# Side-chain replacements in a minibinder against a plasmid stabilization protein

The target was a bacterial plasmid stabilization system protein, or possibly one domain of it.

Target sequence: MTFKDVYILKDAVNDLEDGKIFYDQQELGVGDYFWDSVLADMESLMIHAGIHKKSNALHQMLAKRFPYVIYYEIKNDIVYVVAVLPMRRNPVWIIKKLEERS

Its site combined aromatic and nonpolar side chains (Tyr23, Tyr33, Phe66, Pro67, Met87) with charged ones (Glu27, Asp36, Arg65, Arg88, Arg89). The binder was a 78-residue miniprotein with an N-terminal loop and two helices.

Starting sequence: SHWLAERTEEEQEVFDQIMEPWDDLLEEFVPAMREARGDPEGVRRVRQRLDDRFLAIGRQFKALQAQVQADAAARRAQ

A model of the two together, with the target as the first chain:
């Protein structure tokens, strides 16, 4: 199954930028690896969307290289990435972040 | 909101055990990227050299998630 497109919503772009800053503070260029890796994971949703765990109307895809979860929804054969959040955050913080974006 | 369950203490311990090798790999990656700074081909080589190791740890997180889901389902069924 192939979807029409993958859109990264504003809040998810901000999440990616936050992660990039966090890793670049450790060493310039590490944030680029984070960004490129997670973006490639999101692009894979053109083919693989809908196979991932779903909770509270959002699908959850584990990033392949970084300890992050990509949260997305599907509408009219289009994938919308809602959030990209670190696995280290406790579940209460994650829930609050996701609720703020609904 | 309680739509996400907290990890059990045992599950948290497994998560922390998987994070330790990831943190170690990042600590290896950082100085390698520092040495390659200003050399785009060198940066690509460092990323290529360590990429499979990051992917291997990522597969461990995927396996953990599957186990947590299975355990949660078993608890609901009693």
């Amino acid at each position: 199954m192939t979807f029409k497109d993958v859109y990264i919503l504003k809040d998810a772009v901000n999440d990616l930028e936050d992660g990039k800053i966090f890793y670049d503070q450790q060493e310039l260029g590490v944030g680029d690896y984070f960004w490129d890796s997670v973006l490639a994971d999101m692009e894979s949703l053109m083919i693989h969307a809908g196979i991932h765990k779903k909770s509270n109307a959002l699908h959850q895809m584990l990033a392949k290289r970084f300890p992050y979860v990509i949260y997305y929804e599907i509408k009219n054969d289009i994938v919308y990435v809602v959030a990209v959040l670190p696995m280290r955050r406790n579940p209460v913080w994650i829930i609050k972040k996701l609720e703020e974006r609904s | 909101s309680h739509w996400l369950a907290e990890r059990t203490e045992e599950e948290q311990e497994v998560f922390d055990q998987i994070m330790e090798p990831w943190d170690d790999l990042l600590e290896e990656f950082v100085p390698a990227m520092r040495e390659a700074r200003g050399d785009p081909e060198g940066v690509r080589r460092v990323r290529q050299r360590l990429d499979d190791r990051f992917l291997a740890i990522g597969r461990q997180f995927k396996a953990l998630q599957a186990q947590v889901q299975a355990d949660a389902a078993a608890r609901r069924a009693q």

All structures and outcomes were computed, and none was tested by experiment. Each mutant was compared with the working design, the best sequence up to that point. Below, residues belong to the binder unless identified as the target's.

## 1. Met33→Trp/Asp51→Asn/Phe61→Trp

Met33 lay against target Gly29 and Val30, and Phe61 against target Pro67 and Met87. Asp51 hydrogen-bonded to target Tyr33 and formed a salt bridge with target Arg65. Predicted affinity fell sharply, and no reliable binding mode emerged. Crowding by the tryptophans or loss of the charge could have been responsible.

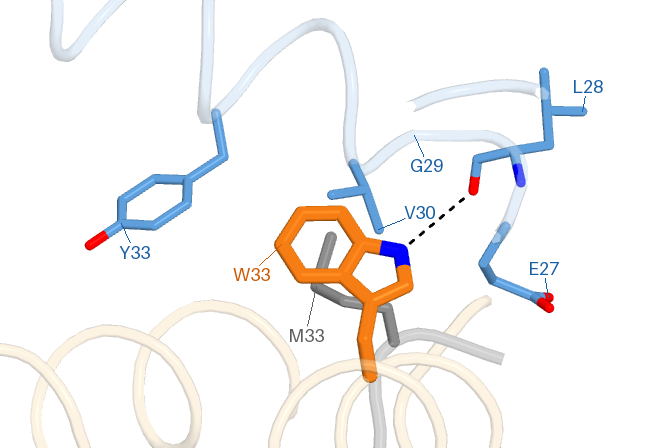
Met33→Trp near target Gly29, Val30 and Tyr33, with the old side chain gray, the new one orange and target residues blue. Dashes in these pictures mark polar contacts in a single prediction; the text counts only contacts that most of the models share.

## 2. Glu6→Gln/Trp22→Phe/Phe61→Leu

Glu6 touched target Pro91, and Phe61 target Pro67 and Met87. Trp22 nestled against target Tyr23, Phe66 and Pro67 and hydrogen-bonded to the backbone of target Arg65. The mutant was predicted to be strongly deleterious, its placement uncertain. Phenylalanine lacks tryptophan's breadth and ring NH, one plausible cause.

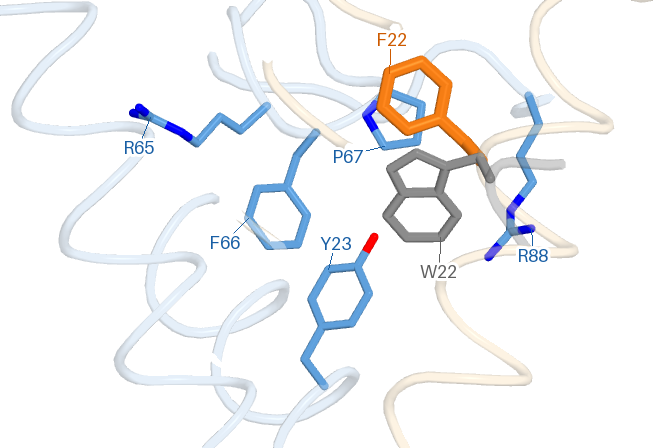
Trp22→Phe among target Tyr23, Arg65, Phe66 and Pro67.

## 3. Asp23→Val/Pro31→Ala

In the first helix, Asp23 formed a salt bridge with target Arg88, while Pro31 had no lasting target contact. Predicted affinity rose, and this became the working design.

Neither new side chain engaged the target steadily. The binder shifted: Arg34 gained a hydrogen bond to the backbone of target Gln26, and Trp3 left target Ile95 and Leu98. These contacts did not clearly explain the gain; removing a proline may have regularized the helix.

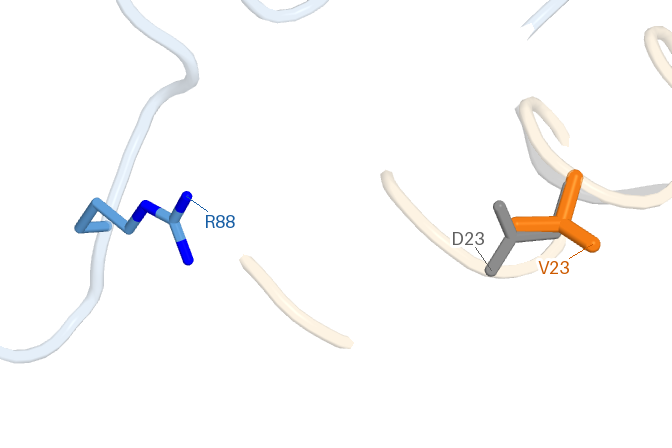
Asp23→Val beside target Arg88.

## 4. Arg34→Tyr/Arg37→Asn/Phe61→Tyr

Both arginines paired with target Glu27, and Phe61 rested on target Pro67 and Met87. This mutant came out far behind in the prediction, without a dependable pose. Losing both positive charges near the glutamate, or bringing a hydroxyl onto a nonpolar patch, may have been costly.

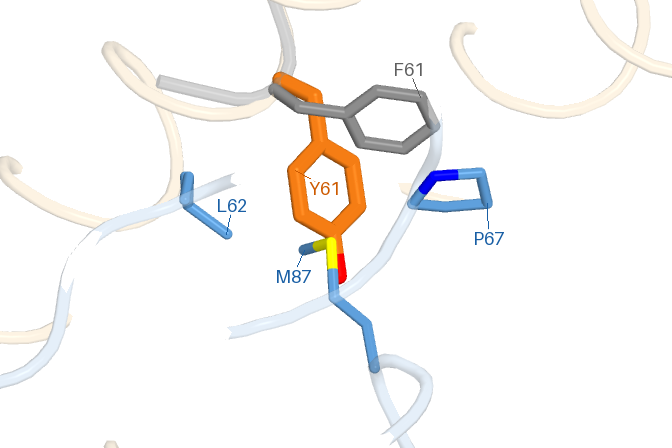
Phe61→Tyr overlaid on the earlier pose, near target Leu62, Pro67 and Met87.

## 5. Ala5→Tyr/Met33→Ser/Asp51→Phe

Ala5 grazed target Pro91, Met33 covered target Gly29 and Val30, and Asp51 linked target Tyr33 and Arg65. Predicted affinity decreased greatly, and the binder could not be placed reliably. Phenylalanine cannot reproduce aspartate's polar bonds and serine offers little packing surface, so either might have contributed.

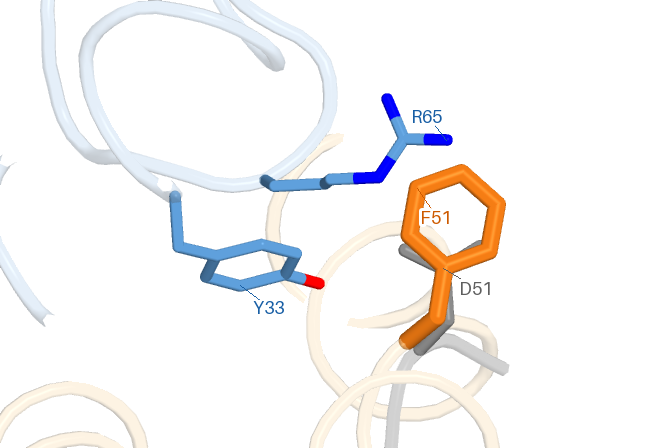
Asp51→Phe superimposed on the earlier pose, beside target Tyr33 and Arg65.

## 6. Ala5→Tyr/Arg37→Lys

Ala5 sat at the edge of target Pro91, and Arg37, between the helices, paired with target Glu27. The replacements were predicted to be neutral. Tyr5 leaned on target Arg89, Lys37 scarcely reached the glutamate, and Arg34 lost its bond to target Gln26. Tolerance of Tyr5 suggested that mutant 5 had suffered from its other replacements.

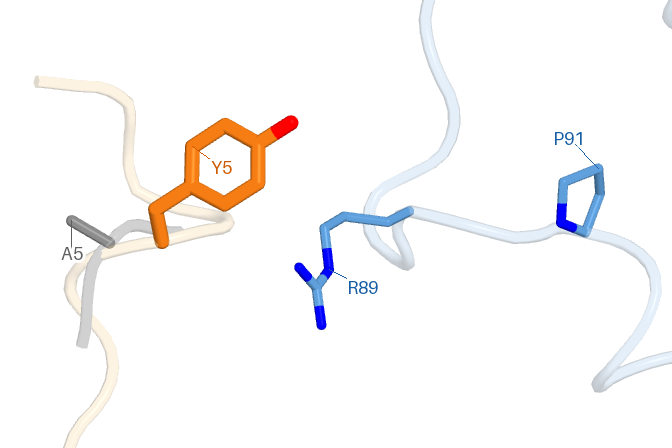
Ala5→Tyr near target Arg89 and Pro91.

## 7. Ser1→Met/Phe15→Met/Arg37→Val

The Ser1 backbone hydrogen-bonded to target Ser55, Phe15 touched target Met87, and Arg37 paired with target Glu27. Predicted affinity was essentially unchanged. Both methionines preserved the old contacts, probably because one needed only backbone and the other nonpolar surface. Val37 gave up the salt bridge, and Arg34 again lost its bond to target Gln26.

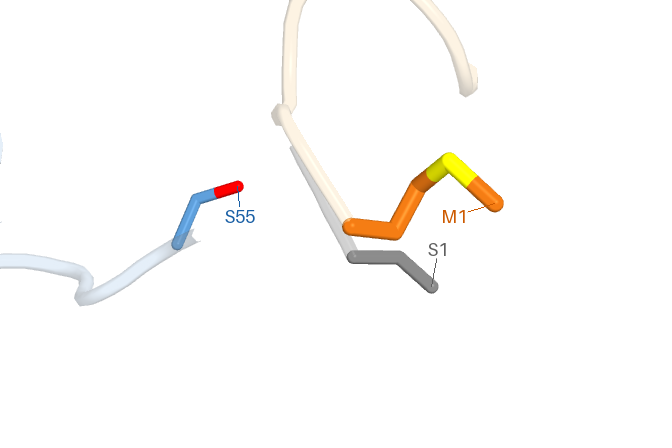
Ser1→Met beside target Ser55.

## 8. Ser1→Asn/His2→Asn

Both residues bonded to target Ser55 through their backbones. His2 also hydrogen-bonded to target Asn56 and Gln60 and touched target Ile95. The mutant came out level in the prediction. Asn1 had no stable partner, Asn2 only brushed target Gln60, and Arg34 released target Gln26, suggesting that the lost bonds contributed little.

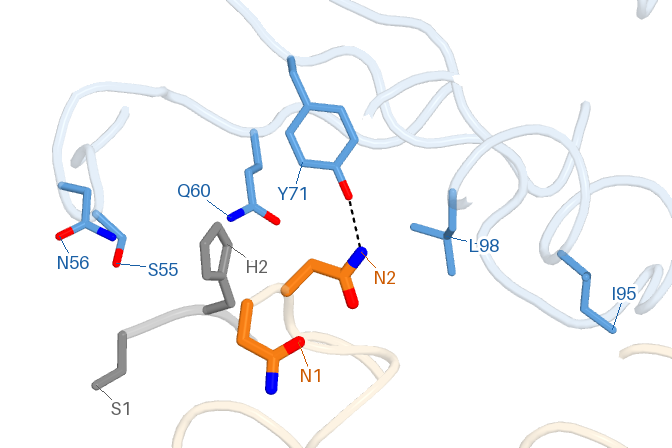
Ser1→Asn/His2→Asn near target Ser55, Asn56, Gln60 and Ile95.

## 9. Gln12→Trp/Phe61→Leu

Gln12 made no persistent target contact, whereas Phe61 spanned target Pro67 and Met87. Predicted affinity held about steady. Trp12 reached target Arg88, and Leu61 retained only the proline contact. Unless Trp12 masked a loss, leucine was adequate here, which cast further suspicion on Trp22→Phe in mutant 2.

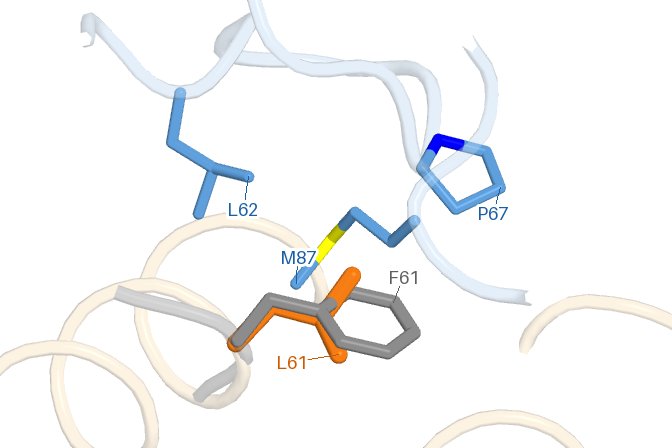
Phe61→Leu near target Leu62, Pro67 and Met87.

## 10. His2→Asn/Val30→Lys/Arg34→Lys

His2 contacted target Ser55, Asn56, Gln60 and Ile95. The binder's Val30 touched target Gln26, and Arg34 engaged target Gln26 and Glu27. The combination was computed to be favorable and became the working design.

Asn2 hydrogen-bonded to target Tyr71. Lys30 hydrogen-bonded to target Gln26 and lay along target Glu27, which Lys34 touched without a salt bridge. Elsewhere, Arg7 and Gln65 gained bonds to the target backbone at Arg89 and Gln60, respectively. Lysine's reach and polar tip may have suited position 30, although its contribution was not isolated.

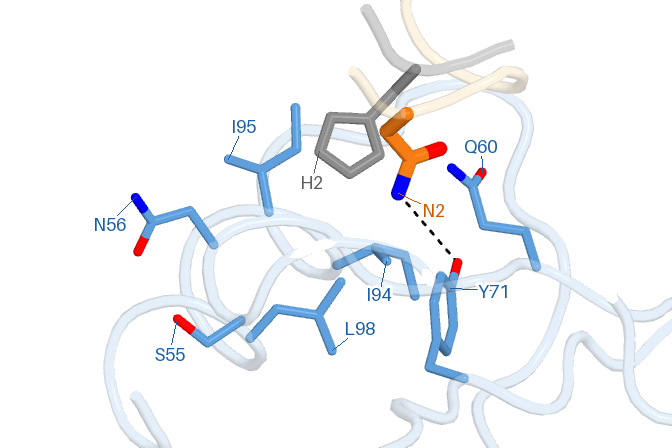
His2→Asn near target Ser55, Asn56, Gln60 and Tyr71.

## 11. Phe15→Glu/Arg47→Glu/Phe54→Arg

Phe15 touched target Met87. In the second helix, Arg47 paired with target Asp36 and touched target Tyr33, while Phe54 pressed against target Tyr33 and Arg65. Predicted affinity fell steeply, leaving no trustworthy pose. Likely causes were lost aromatic packing and repulsion, since the new charges at 47 and 54 matched those of their target neighbors.

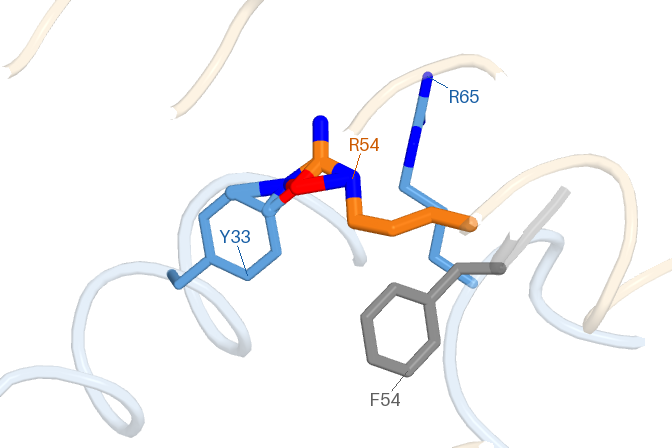
Phe54→Arg beside target Tyr33 and Arg65.

## 12. Asp16→Lys/Phe29→Glu/Lys34→Met

Asp16 formed a salt bridge with target Arg89, Phe29 covered target Val30 and Tyr33, and Lys34 touched target Glu27. The set was computed to be highly unfavorable, and its geometry remained unresolved. Reversing the charge facing arginine, or placing a carboxylate on a hydrophobic surface, could explain this.

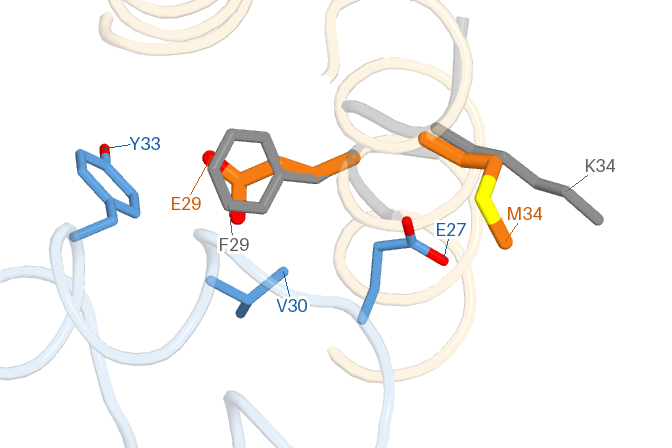
Phe29→Glu/Lys34→Met overlaid on the earlier pose, near target Glu27, Val30 and Tyr33.

## 13. Ala5→Val/Arg7→Lys/Phe29→Ile

Ala5 rested on target Pro91, Arg7 bonded to the backbone of target Arg88 and Arg89, and Phe29 met target Val30 and Tyr33. The prediction put this mutant far behind, with no convincing complex. Though chemically similar to the originals, lysine may have missed arginine's hydrogen bonds, and branched isoleucine may have fitted poorly in place of a flat ring.

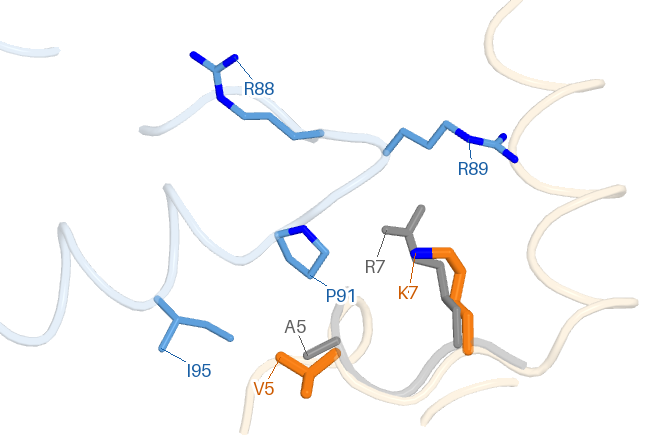
Ala5→Val/Arg7→Lys mapped onto the earlier pose, near target Arg88, Arg89 and Pro91.

## 14. Lys34→Asn/Asp51→Gln

Lys34 lay against target Glu27, and Asp51 bridged target Tyr33 and Arg65. Predicted affinity decreased sharply, and no pose was well supported. Each replacement removed a charge complementary to the target. As in mutant 1, a neutral amide may have been a poor substitute for Asp51.

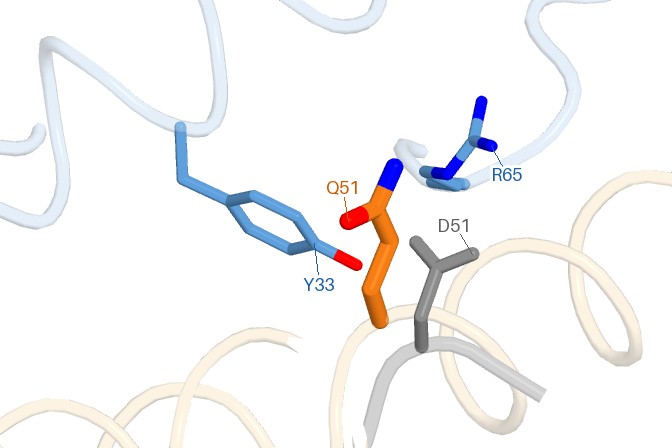
Asp51→Gln overlaid on the earlier pose, beside target Tyr33 and Arg65.

## 15. Phe15→His/Lys30→Arg/Phe54→Leu

Phe15 contacted target Met87, Lys30 target Gln26 and Glu27, and Phe54 target Tyr33 and Arg65. Together the replacements were predicted to be severely deleterious, with the binder's position in doubt. Histidine's polarity may have weakened nonpolar packing, or leucine may have covered too little of the tyrosine and arginine.

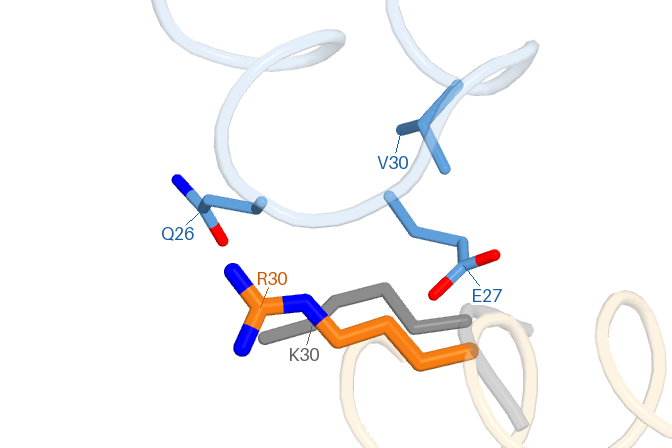
Lys30→Arg superimposed on the earlier pose, near target Gln26, Glu27 and Val30.

## 16. Trp3→Val/Leu55→Glu/Phe61→Ser

The Trp3 side chain lay on target Leu62 and Met87, Leu55 on target Lys64 and Arg65, and Phe61 on target Pro67 and Met87. A large fall in predicted affinity followed, without a credible pose. Lost hydrophobic surface probably outweighed any attraction between Glu55 and its basic neighbors.

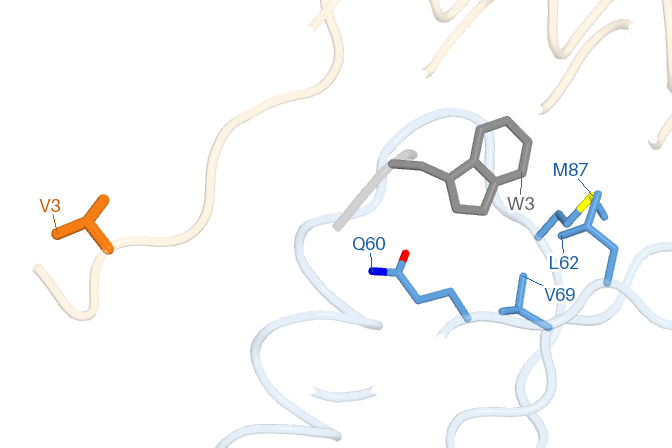
Trp3→Val mapped onto the earlier pose, near target Gln60, Leu62 and Met87.

## 17. Phe29→Ala/Asp51→Ala

From different helices, both residues met target Tyr33; Phe29 also touched target Val30, and Asp51 paired with target Arg65. This mutant came out far behind in the prediction. The binder adopted a different pose, with Ala29 against target Pro91 and Ala51 lacking a steady partner. One or both original side chains had probably helped orient it.

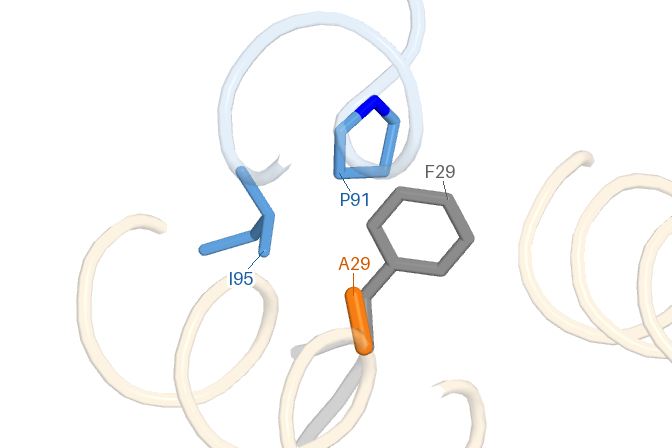
Phe29→Ala near target Pro91 and Ile95, with the old binder laid onto the new pose.

## 18. Asp16→Asn/Trp22→Arg

Asp16 paired with target Arg89, and Trp22 sat among target Tyr23, Arg65, Phe66 and Pro67. The pair was computed to be strongly unfavorable and gave no reliable arrangement. Arginine probably suited this largely nonpolar patch poorly, although the lost salt bridge could also have mattered.

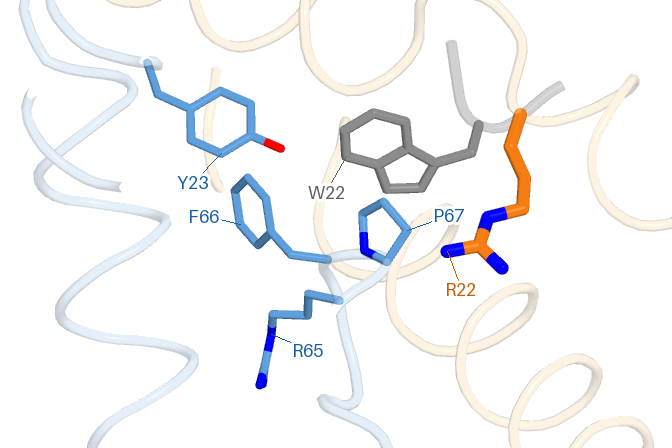
Trp22→Arg overlaid on the earlier pose, among target Tyr23, Arg65, Phe66 and Pro67.

## What the target wants from a binder

Mutant 10 was the best design overall, carrying His2→Asn/Asp23→Val/Val30→Lys/Pro31→Ala/Arg34→Lys. Its predicted affinity exceeded that of the starting design, and its interface was modelled with confidence.

Final sequence: SNWLAERTEEEQEVFDQIMEPWVDLLEEFKAAMKEARGDPEGVRRVRQRLDDRFLAIGRQFKALQAQVQADAAARRAQ

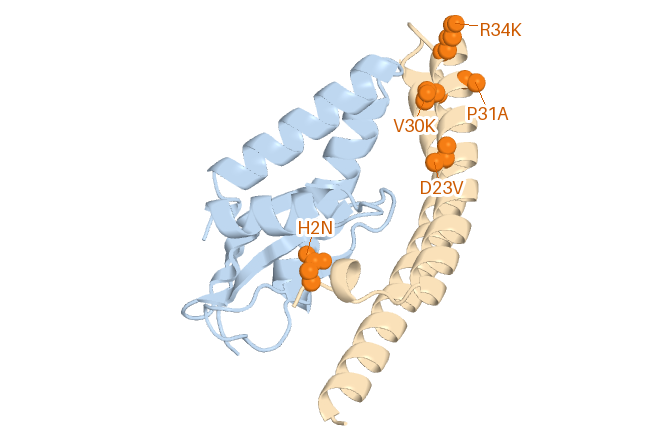
The final complex, with the target pale blue, the binder pale orange and side chains that differ from the start as orange spheres.

The predictions favored an aromatic center: Trp22 against target Tyr23, Phe66 and Pro67, with Phe29 and Phe54 around target Tyr33. They also favored aspartate at 51, linking target Tyr33 and Arg65. Every mutant altering one of these positions fell far behind, although each carried other replacements too.

Around that center, the favored designs kept nonpolar side chains at 3, 15, 33, 55 and 61, arginine at 7 for bonds to the target backbone, and Asp16 and Arg47 opposite target Arg89 and Asp36. The best had lysines at 30 and 34 near target Glu27. Positions 1, 2, 5 and 37 tolerated variation, and Met15 and Leu61 appeared acceptable. The predictions argued against combinations that shrank the central aromatics, put charges on hydrophobic patches, neutralized Asp51 or reversed complementary charges.